Scientist: The target is a DUF6471 domain-containing protein from Comamonadaceae, possibly a single domain of it: MTTRTTAASSSQTPEWAEWEELAWSTLVDAMKQHKVGYKVLSRELEKFGIYESPGQLNRKVNRKKFSAAFLLACLEAIDPDGEG

The starting binder is an antibody Fv: VH: EVKLVESGGGLVKPGGSLKLSCAASGFTFKDYAMSWVRQTPEKRLEWVVSIDQIDVTYYLDSVKGRFTVSRDNARNILYLQMTSLRSEDTAMYFCARELYNDDDDRYDELVWGAGTSVTVSS VL: DVLMTQTPLSLPVSLGDQASISCRSSQTVLRESGYNVLDWFLQKPGQSPKLLIYKASNRASGVPDRFSGSGSGTDFTLKISRVEAEDLGVYYCFQSLHEPETFGGGTKLEIK

Structure prediction before any mutation:
Amino acid sequence: MTTRTTAASSSQTPEWAEWEELAWSTLVDAMKQHKVGYKVLSRELEKFGIYESPGQLNRKVNRKKFSAAFLLACLEAIDPDGEG
Amino acid sequence: EVKLVESGGGLVKPGGSLKLSCAASGFTFKDYAMSWVRQTPEKRLEWVVSIDQIDVTYYLDSVKGRFTVSRDNARNILYLQMTSLRSEDTAMYFCARELYNDDDDRYDELVWGAGTSVTVSS
Amino acid sequence: DVLMTQTPLSLPVSLGDQASISCRSSQTVLRESGYNVLDWFLQKPGQSPKLLIYKASNRASGVPDRFSGSGSGTDFTLKISRVEAEDLGVYYCFQSLHEPETFGGGTKLEIK
């Protein structure tokens, strides 16, 4: 018996996987466009009172299941003026 | 166990090119930012280029446009393509695994290879 | 760029002496989370640099307690309470809070 307990595993809800991929690519593409790596992102998030190390950020982003709030905070940290 | 082995250095004339390689083992390569650090003959250390986990790069201004850093996460190799070399690029070039800082007190320091020598001279 | 200024450039000592090396940064290296992103390295002749002190004051694994680091913000000091022959070499401070990450110019610890 597998001991892993997951509510509606990703194999049972493939539709979320596509949205999770889109969230991931949205964040990663924004980071690349603005030349913001995880070290810089970590430092900028600190200004919002969000304490995530570059390693924690890398792991959280790669899992592709981060919250909408996390995504919005990261996007604000990357480009605080919102637009060029 | 962390091991970084540089290669590709040599003697080259001004204006020439070299491609450095760094073979990495003993850690999950794709999870770390990687850098090239050089030490001049005067023993000064300069952080030259970096590439992070998502290929965001940084270049020292004096090498921008001449050096290109890249990584191959499948083969665990860091590269540095150098072009338009100048005498001031003469240095020992070290591959470095950049610091890793997690949510606790863990603080992985910069880990250095042994270096590969680049001499730019007529 | 953050300029890291080390003094002295050369520090001749007798074995058993105390040694003190200063590092000053042109911008603060203190994170808002409360620690300084300031490391000290020793490069012995013919070797790659090795970490001695991280976060300004924490000794790396295997580093003797005769080494101590202190300071905060922009002014930092490395002290060696009793210099031994194995301590000879070039000491570098290093900041990695700001891009580009920058080293001090080095301090050569040598026998008088």

Where does it sit?

Colleague: On a mostly helical surface, with a pocket around Val28, Met31 and Tyr38 and charged residues such as Lys39, Arg43, Glu46 and Arg59. Residues marked HC or LC belong to the binder's heavy or light chain, and the rest are the target's. Numbering is sequential along each chain. All structures and binding effects are model predictions, so experiments might disagree. Each step is compared with the best design so far, the reference.

Scientist: HC Asp52 in CDR-H2 hydrogen-bonds to the Tyr38 backbone, and HC Tyr100 in CDR-H3 rests on Gly55. What does HC p.Asp52Glu + HC p.Tyr100Ser do?

Colleague: The pair is predicted to weaken binding. The glutamate reaches the backbones of Tyr38 and Lys39, but the serine makes no lasting contact. Either mutation could be responsible.

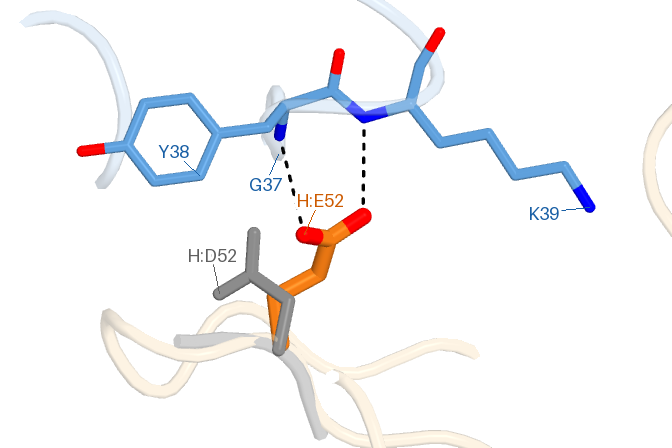
HC p.Asp52Glu beside Gly37, Tyr38 and Lys39, with the old side chain gray, the new one orange and target residues blue. Dashes in these pictures mark polar contacts in a single prediction; the text goes by what most predictions agree on, which may be fewer bonds.

Scientist: HC Ile54 nestles against Val28, Met31, Lys32 and Tyr38. What about HC p.Asp52Leu + HC p.Ile54Leu?

Colleague: That ranks far worse. HC Leu52 cannot make the hydrogen bond, HC Leu54 loses Tyr38, and nearby HC Val56 lets go of Val36 and Gly37. The loop seems to need both polarity and a particular shape.

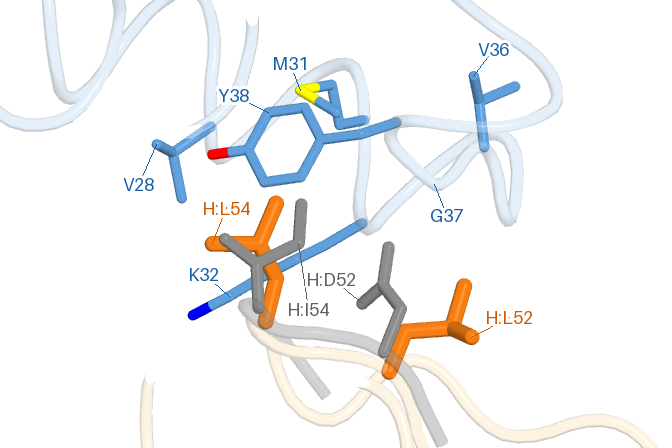
HC p.Asp52Leu + HC p.Ile54Leu near Val28, Met31, Lys32 and Tyr38.

Scientist: HC Val56 lies against Lys32 and Lys35 through Gly37. LC Arg31 in CDR-L1 hydrogen-bonds to Ser42 and forms a salt bridge with Glu46. And HC p.Val56Trp + LC p.Arg31Thr?

Colleague: It is predicted to destabilize the complex severely. No reliable binding arrangement emerges, so I can only suggest that tryptophan is too bulky or threonine too short and uncharged.

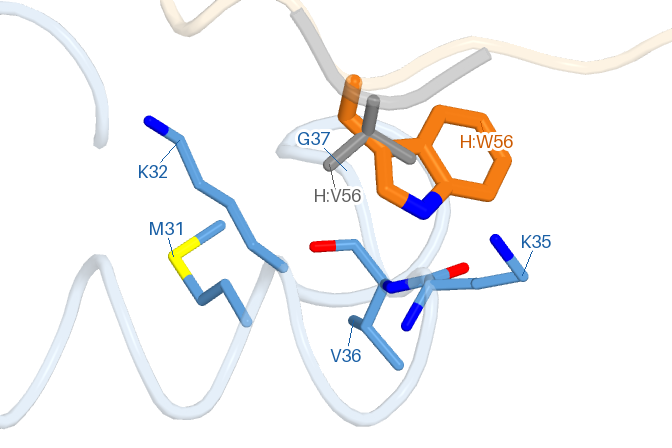
HC p.Val56Trp laid onto the earlier design's pose, near Lys32, Lys35, Val36 and Gly37.

Scientist: What does HC p.Asp52Asn alone do at that Tyr38 backbone contact?

Colleague: It is predicted to be damaging. Asparagine only grazes Gly37 and Tyr38, and LC Glu99 loses its salt bridge to Arg43. The size is almost unchanged, which suggests that the carboxylate, a stronger hydrogen-bond acceptor, matters.

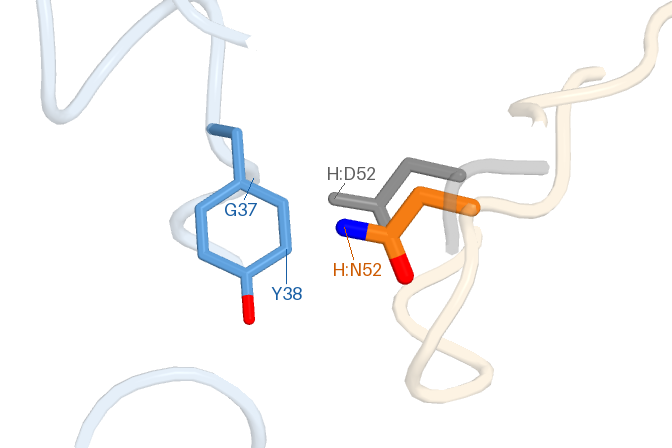
HC p.Asp52Asn beside Gly37 and Tyr38.

Scientist: HC Asn101 makes a backbone hydrogen bond with Ser53. How does HC p.Asn101Trp fare?

Colleague: It is predicted to be tolerated, with no real change in rank. Packing on Pro54 replaces the hydrogen bond, apparently an even trade.

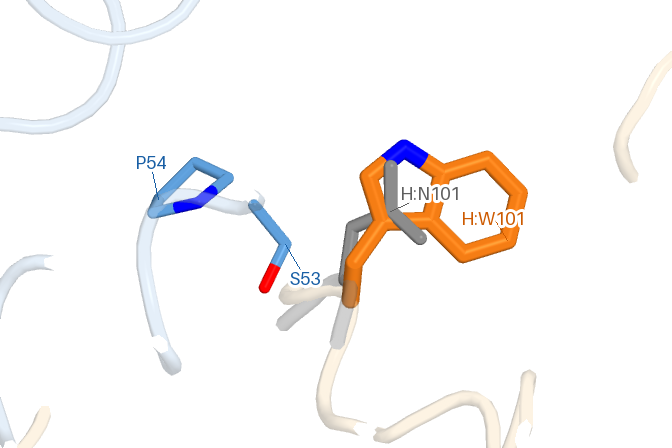
HC p.Asn101Trp beside Ser53 and Pro54.

Scientist: Next is HC p.Ile54Ser + HC p.Asp102Glu. The isoleucine occupies the Met31 pocket, while the aspartate just brushes Ser53, Gln56 and Arg59.

Colleague: This ranks worse. The serine hydrogen-bonds to Tyr38 but gives up Val28, Met31 and Lys32, and the glutamate gains a salt bridge to Arg59. New polar contacts probably do not repay the lost hydrophobic packing.

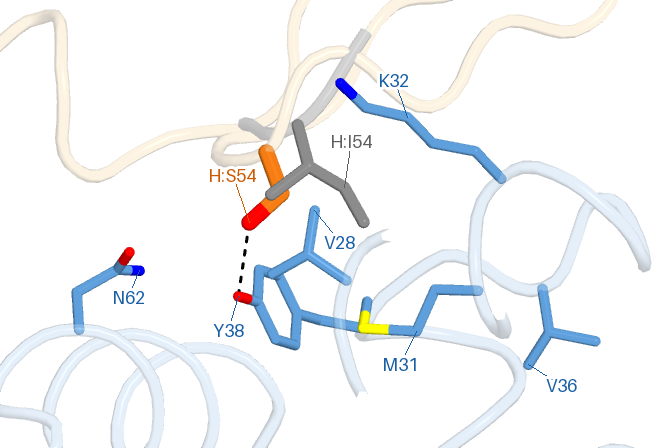
HC p.Ile54Ser among Val28, Met31, Lys32 and Tyr38.

Scientist: And HC p.Val56Ala + LC p.Arg31Asn, changing the residues on the Lys35 loop and at Ser42 and Glu46?

Colleague: Binding is predicted to weaken sharply. The binder shifts, the alanine hardly reaches Gly37, and the asparagine bonds to Gln56 instead. LC Ser33 also loses its hydrogen bond to Glu46. Two anchors seem to go at once, so I cannot divide the blame.

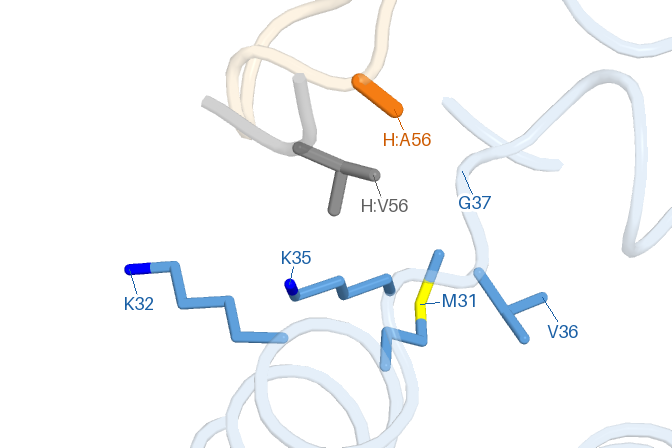
HC p.Val56Ala near Lys32, Lys35, Val36 and Gly37.

Scientist: What if HC p.Asp52Met replaces the aspartate bonded to Tyr38?

Colleague: The variant ranks worse. Methionine packs on Gly37 and Tyr38 without the hydrogen bond, though HC Asp103 gains a salt bridge to Arg59. That exposed backbone apparently prefers a polar partner.

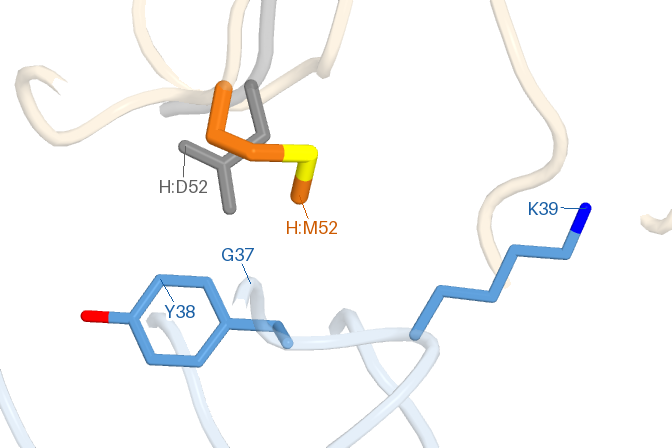
HC p.Asp52Met beside Gly37, Tyr38 and Lys39.

Scientist: Now HC p.Asn101Trp + HC p.Arg106Asp. The asparagine bonds to Ser53, and the arginine has no stable target contact.

Colleague: The rank is essentially unchanged. Tryptophan lies against Lys39 and Pro54, while HC Asp106 stays out of contact, which may be why reversing that charge matters little.

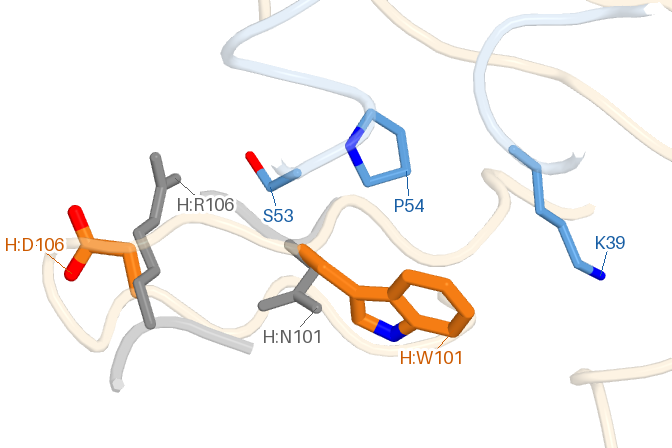
HC p.Asn101Trp + HC p.Arg106Asp, with Lys39, Ser53 and Pro54 drawn.

Scientist: What about HC p.Tyr100Asp, replacing the ring that rests on Gly55?

Colleague: It is predicted to strengthen binding and becomes the reference. Aspartate hydrogen-bonds to the Gly55 backbone. This is the start of a helix, where free amides often welcome a carboxylate, and the nearby Arg59 may help too.

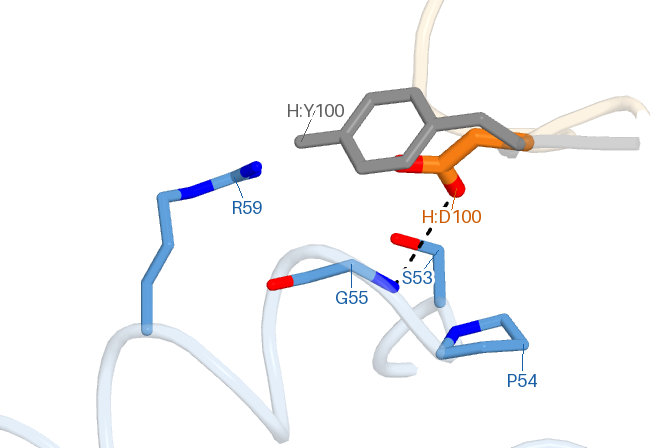
HC p.Tyr100Asp near Ser53, Pro54, Gly55 and Arg59.

Scientist: In this reference, HC Leu99 has no persistent contact and HC Asn101 only skims Ser53. What does HC p.Leu99Gly + HC p.Asn101Trp give?

Colleague: The pair is predicted to stabilize the complex, and both carry forward. Tryptophan packs on Ser53 and makes a backbone hydrogen bond with it. HC Glu98 gains a salt bridge to Lys39, while LC Ser96 loses its bond there. Glycine may let the loop settle differently, but neither mutation is tested alone alongside HC Asp100.

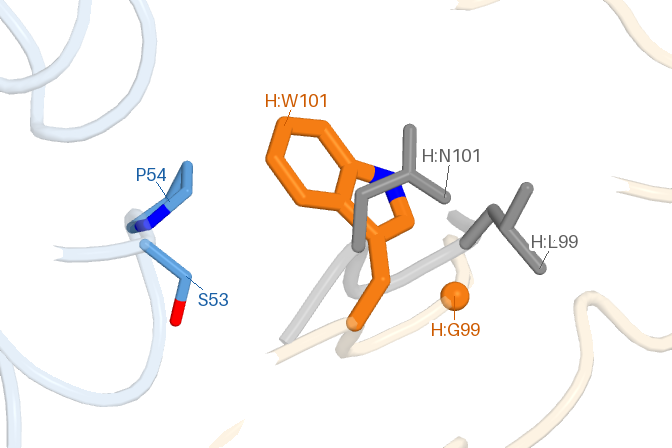
HC p.Leu99Gly + HC p.Asn101Trp near Ser53 and Pro54.

Scientist: HC Ile54 still sits in its pocket, and HC Asp100 now touches Gly55 and pairs with Arg59. How about HC p.Ile54Trp + HC p.Asp100Met?

Colleague: That is predicted to be highly damaging, and the model finds no dependable pose. An overfilled pocket and a lost charge are both plausible causes.

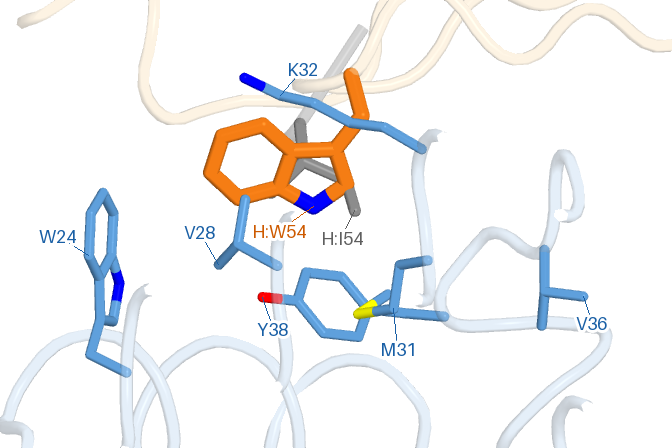
HC p.Ile54Trp near Trp24, Val28, Met31 and Tyr38.

Scientist: And HC p.Asp102Glu by itself, where the aspartate lightly touches Gln56 and Arg59?

Colleague: It ranks level with the reference, which stays. Glutamate leans on Ser53, so either acid seems to fit. That points toward HC Ser54 as the problem in their earlier pairing, though the background differs.

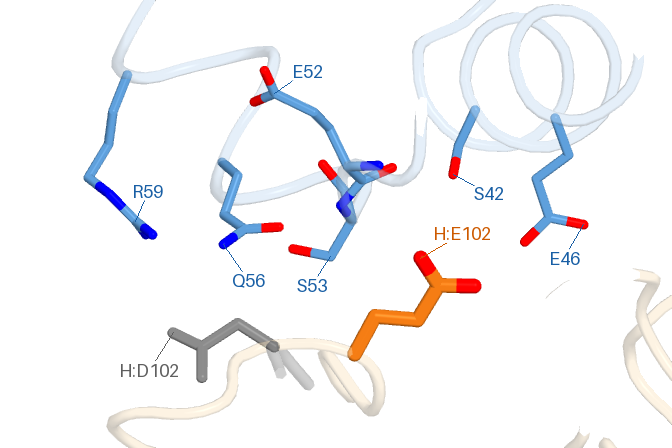
HC p.Asp102Glu near Ser53, Gln56 and Arg59.

Scientist: What happens with HC p.Asp52Glu + LC p.Arg31Tyr, where the aspartate holds Tyr38 and the arginine holds Ser42 and Glu46?

Colleague: A large loss of binding is predicted. Glutamate again bonds to the Tyr38 and Lys39 backbones. Tyrosine packs on Glu46 and Tyr51 and bonds to the Glu52 backbone, but offers no salt bridge. The bonds from LC Ser33 to Glu46 and LC Glu99 to Arg43 vanish too. Arginine may organize this patch, although it is never changed alone.

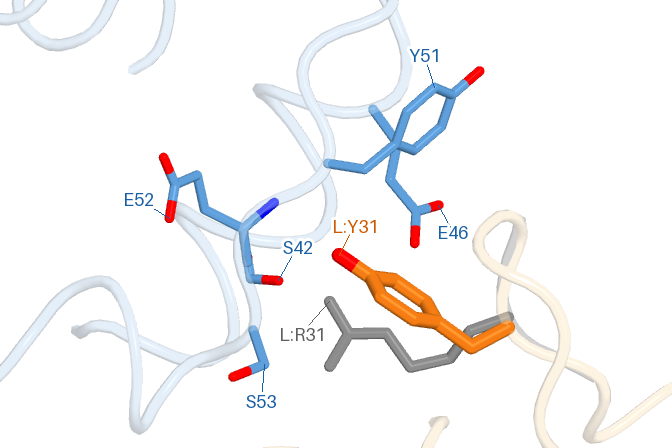
LC p.Arg31Tyr, with the old binder laid onto the new pose, near Ser42, Glu46, Tyr51 and Glu52.

Scientist: HC Asp108 makes no steady contact, and LC Ser96 in CDR-L3 now only grazes Lys39. What of HC p.Asp108Glu + LC p.Ser96Gly?

Colleague: It is predicted to be advantageous and becomes the reference. Neither new residue holds on to the target, so their own contacts do not explain it. The effect may be indirect, since HC Asp100 gains Pro54, HC Asp102 gains Gln56 and HC Asp103 packs on Arg59, while a few contacts with Lys35 and Glu46 fade.

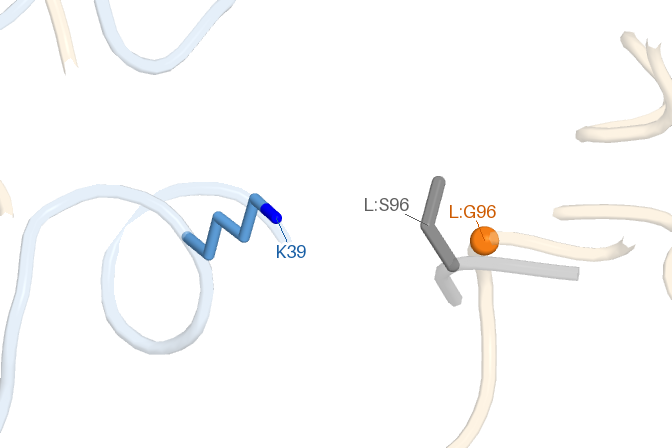
LC p.Ser96Gly near Lys39.

Scientist: HC Asp100 engages Ser53, Pro54 and Gly55, and LC Ser33 bonds to Glu46 and touches Tyr51. And HC p.Asp100Ser + LC p.Ser33Gln?

Colleague: This ranks much worse. Glutamine keeps the Glu46 bond and the Tyr51 contact, but HC Ser100 disengages and its neighbors lose contacts with Gln56 and Arg59. The missing aspartate is the likelier cause, though it is not isolated.

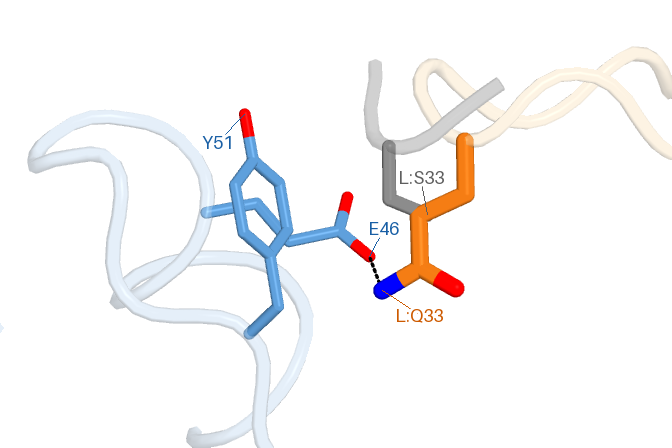
LC p.Ser33Gln beside Glu46 and Tyr51.

Scientist: Which design comes out best?

Colleague: The one carrying HC p.Leu99Gly + HC p.Tyr100Asp + HC p.Asn101Trp + HC p.Asp108Glu + LC p.Ser96Gly. It ranks far better than the start and has a confidently predicted interface: VH: EVKLVESGGGLVKPGGSLKLSCAASGFTFKDYAMSWVRQTPEKRLEWVVSIDQIDVTYYLDSVKGRFTVSRDNARNILYLQMTSLRSEDTAMYFCAREGDWDDDDRYEELVWGAGTSVTVSS VL: DVLMTQTPLSLPVSLGDQASISCRSSQTVLRESGYNVLDWFLQKPGQSPKLLIYKASNRASGVPDRFSGSGSGTDFTLKISRVEAEDLGVYYCFQGLHEPETFGGGTKLEIK

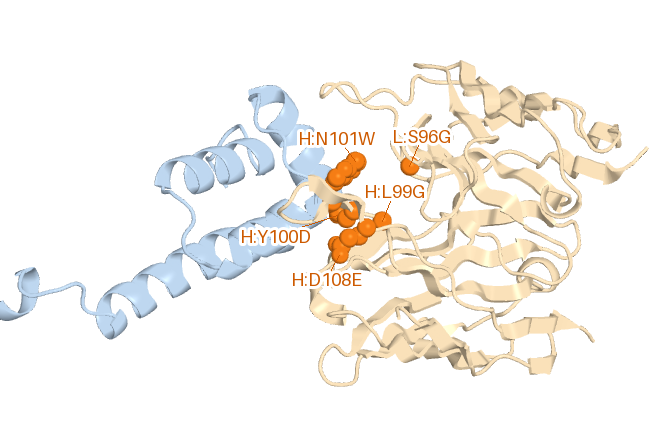
The whole final complex, with the target pale blue, the binder pale orange and side chains that differ from the start as orange spheres.

Scientist: So what does this target want from a binder?

Colleague: The predictions favor short acidic side chains against exposed backbone, with HC Asp52 at Tyr38 and HC Asp100 at Gly55. They favor compact branched hydrophobics, HC Ile54 and HC Val56, against Met31, Tyr38 and the Val36 loop, and LC Arg31 with LC Ser33 at Glu46.

Further acids meet the basic residues: HC Glu98 and LC Glu101 at Lys39, LC Glu99 at Arg43, and HC Asp103 at Arg59 and Arg63. HC positions 101 and 102 allow some variety, and the glycines at HC 99 and LC 96 may help indirectly.

The predictions argue against removing the charge at HC 52, HC 100 or LC 31, lengthening HC Asp52, or reshaping HC Ile54 and HC Val56. Apart from neutralizing HC Asp52, those warnings rest mostly on paired mutations.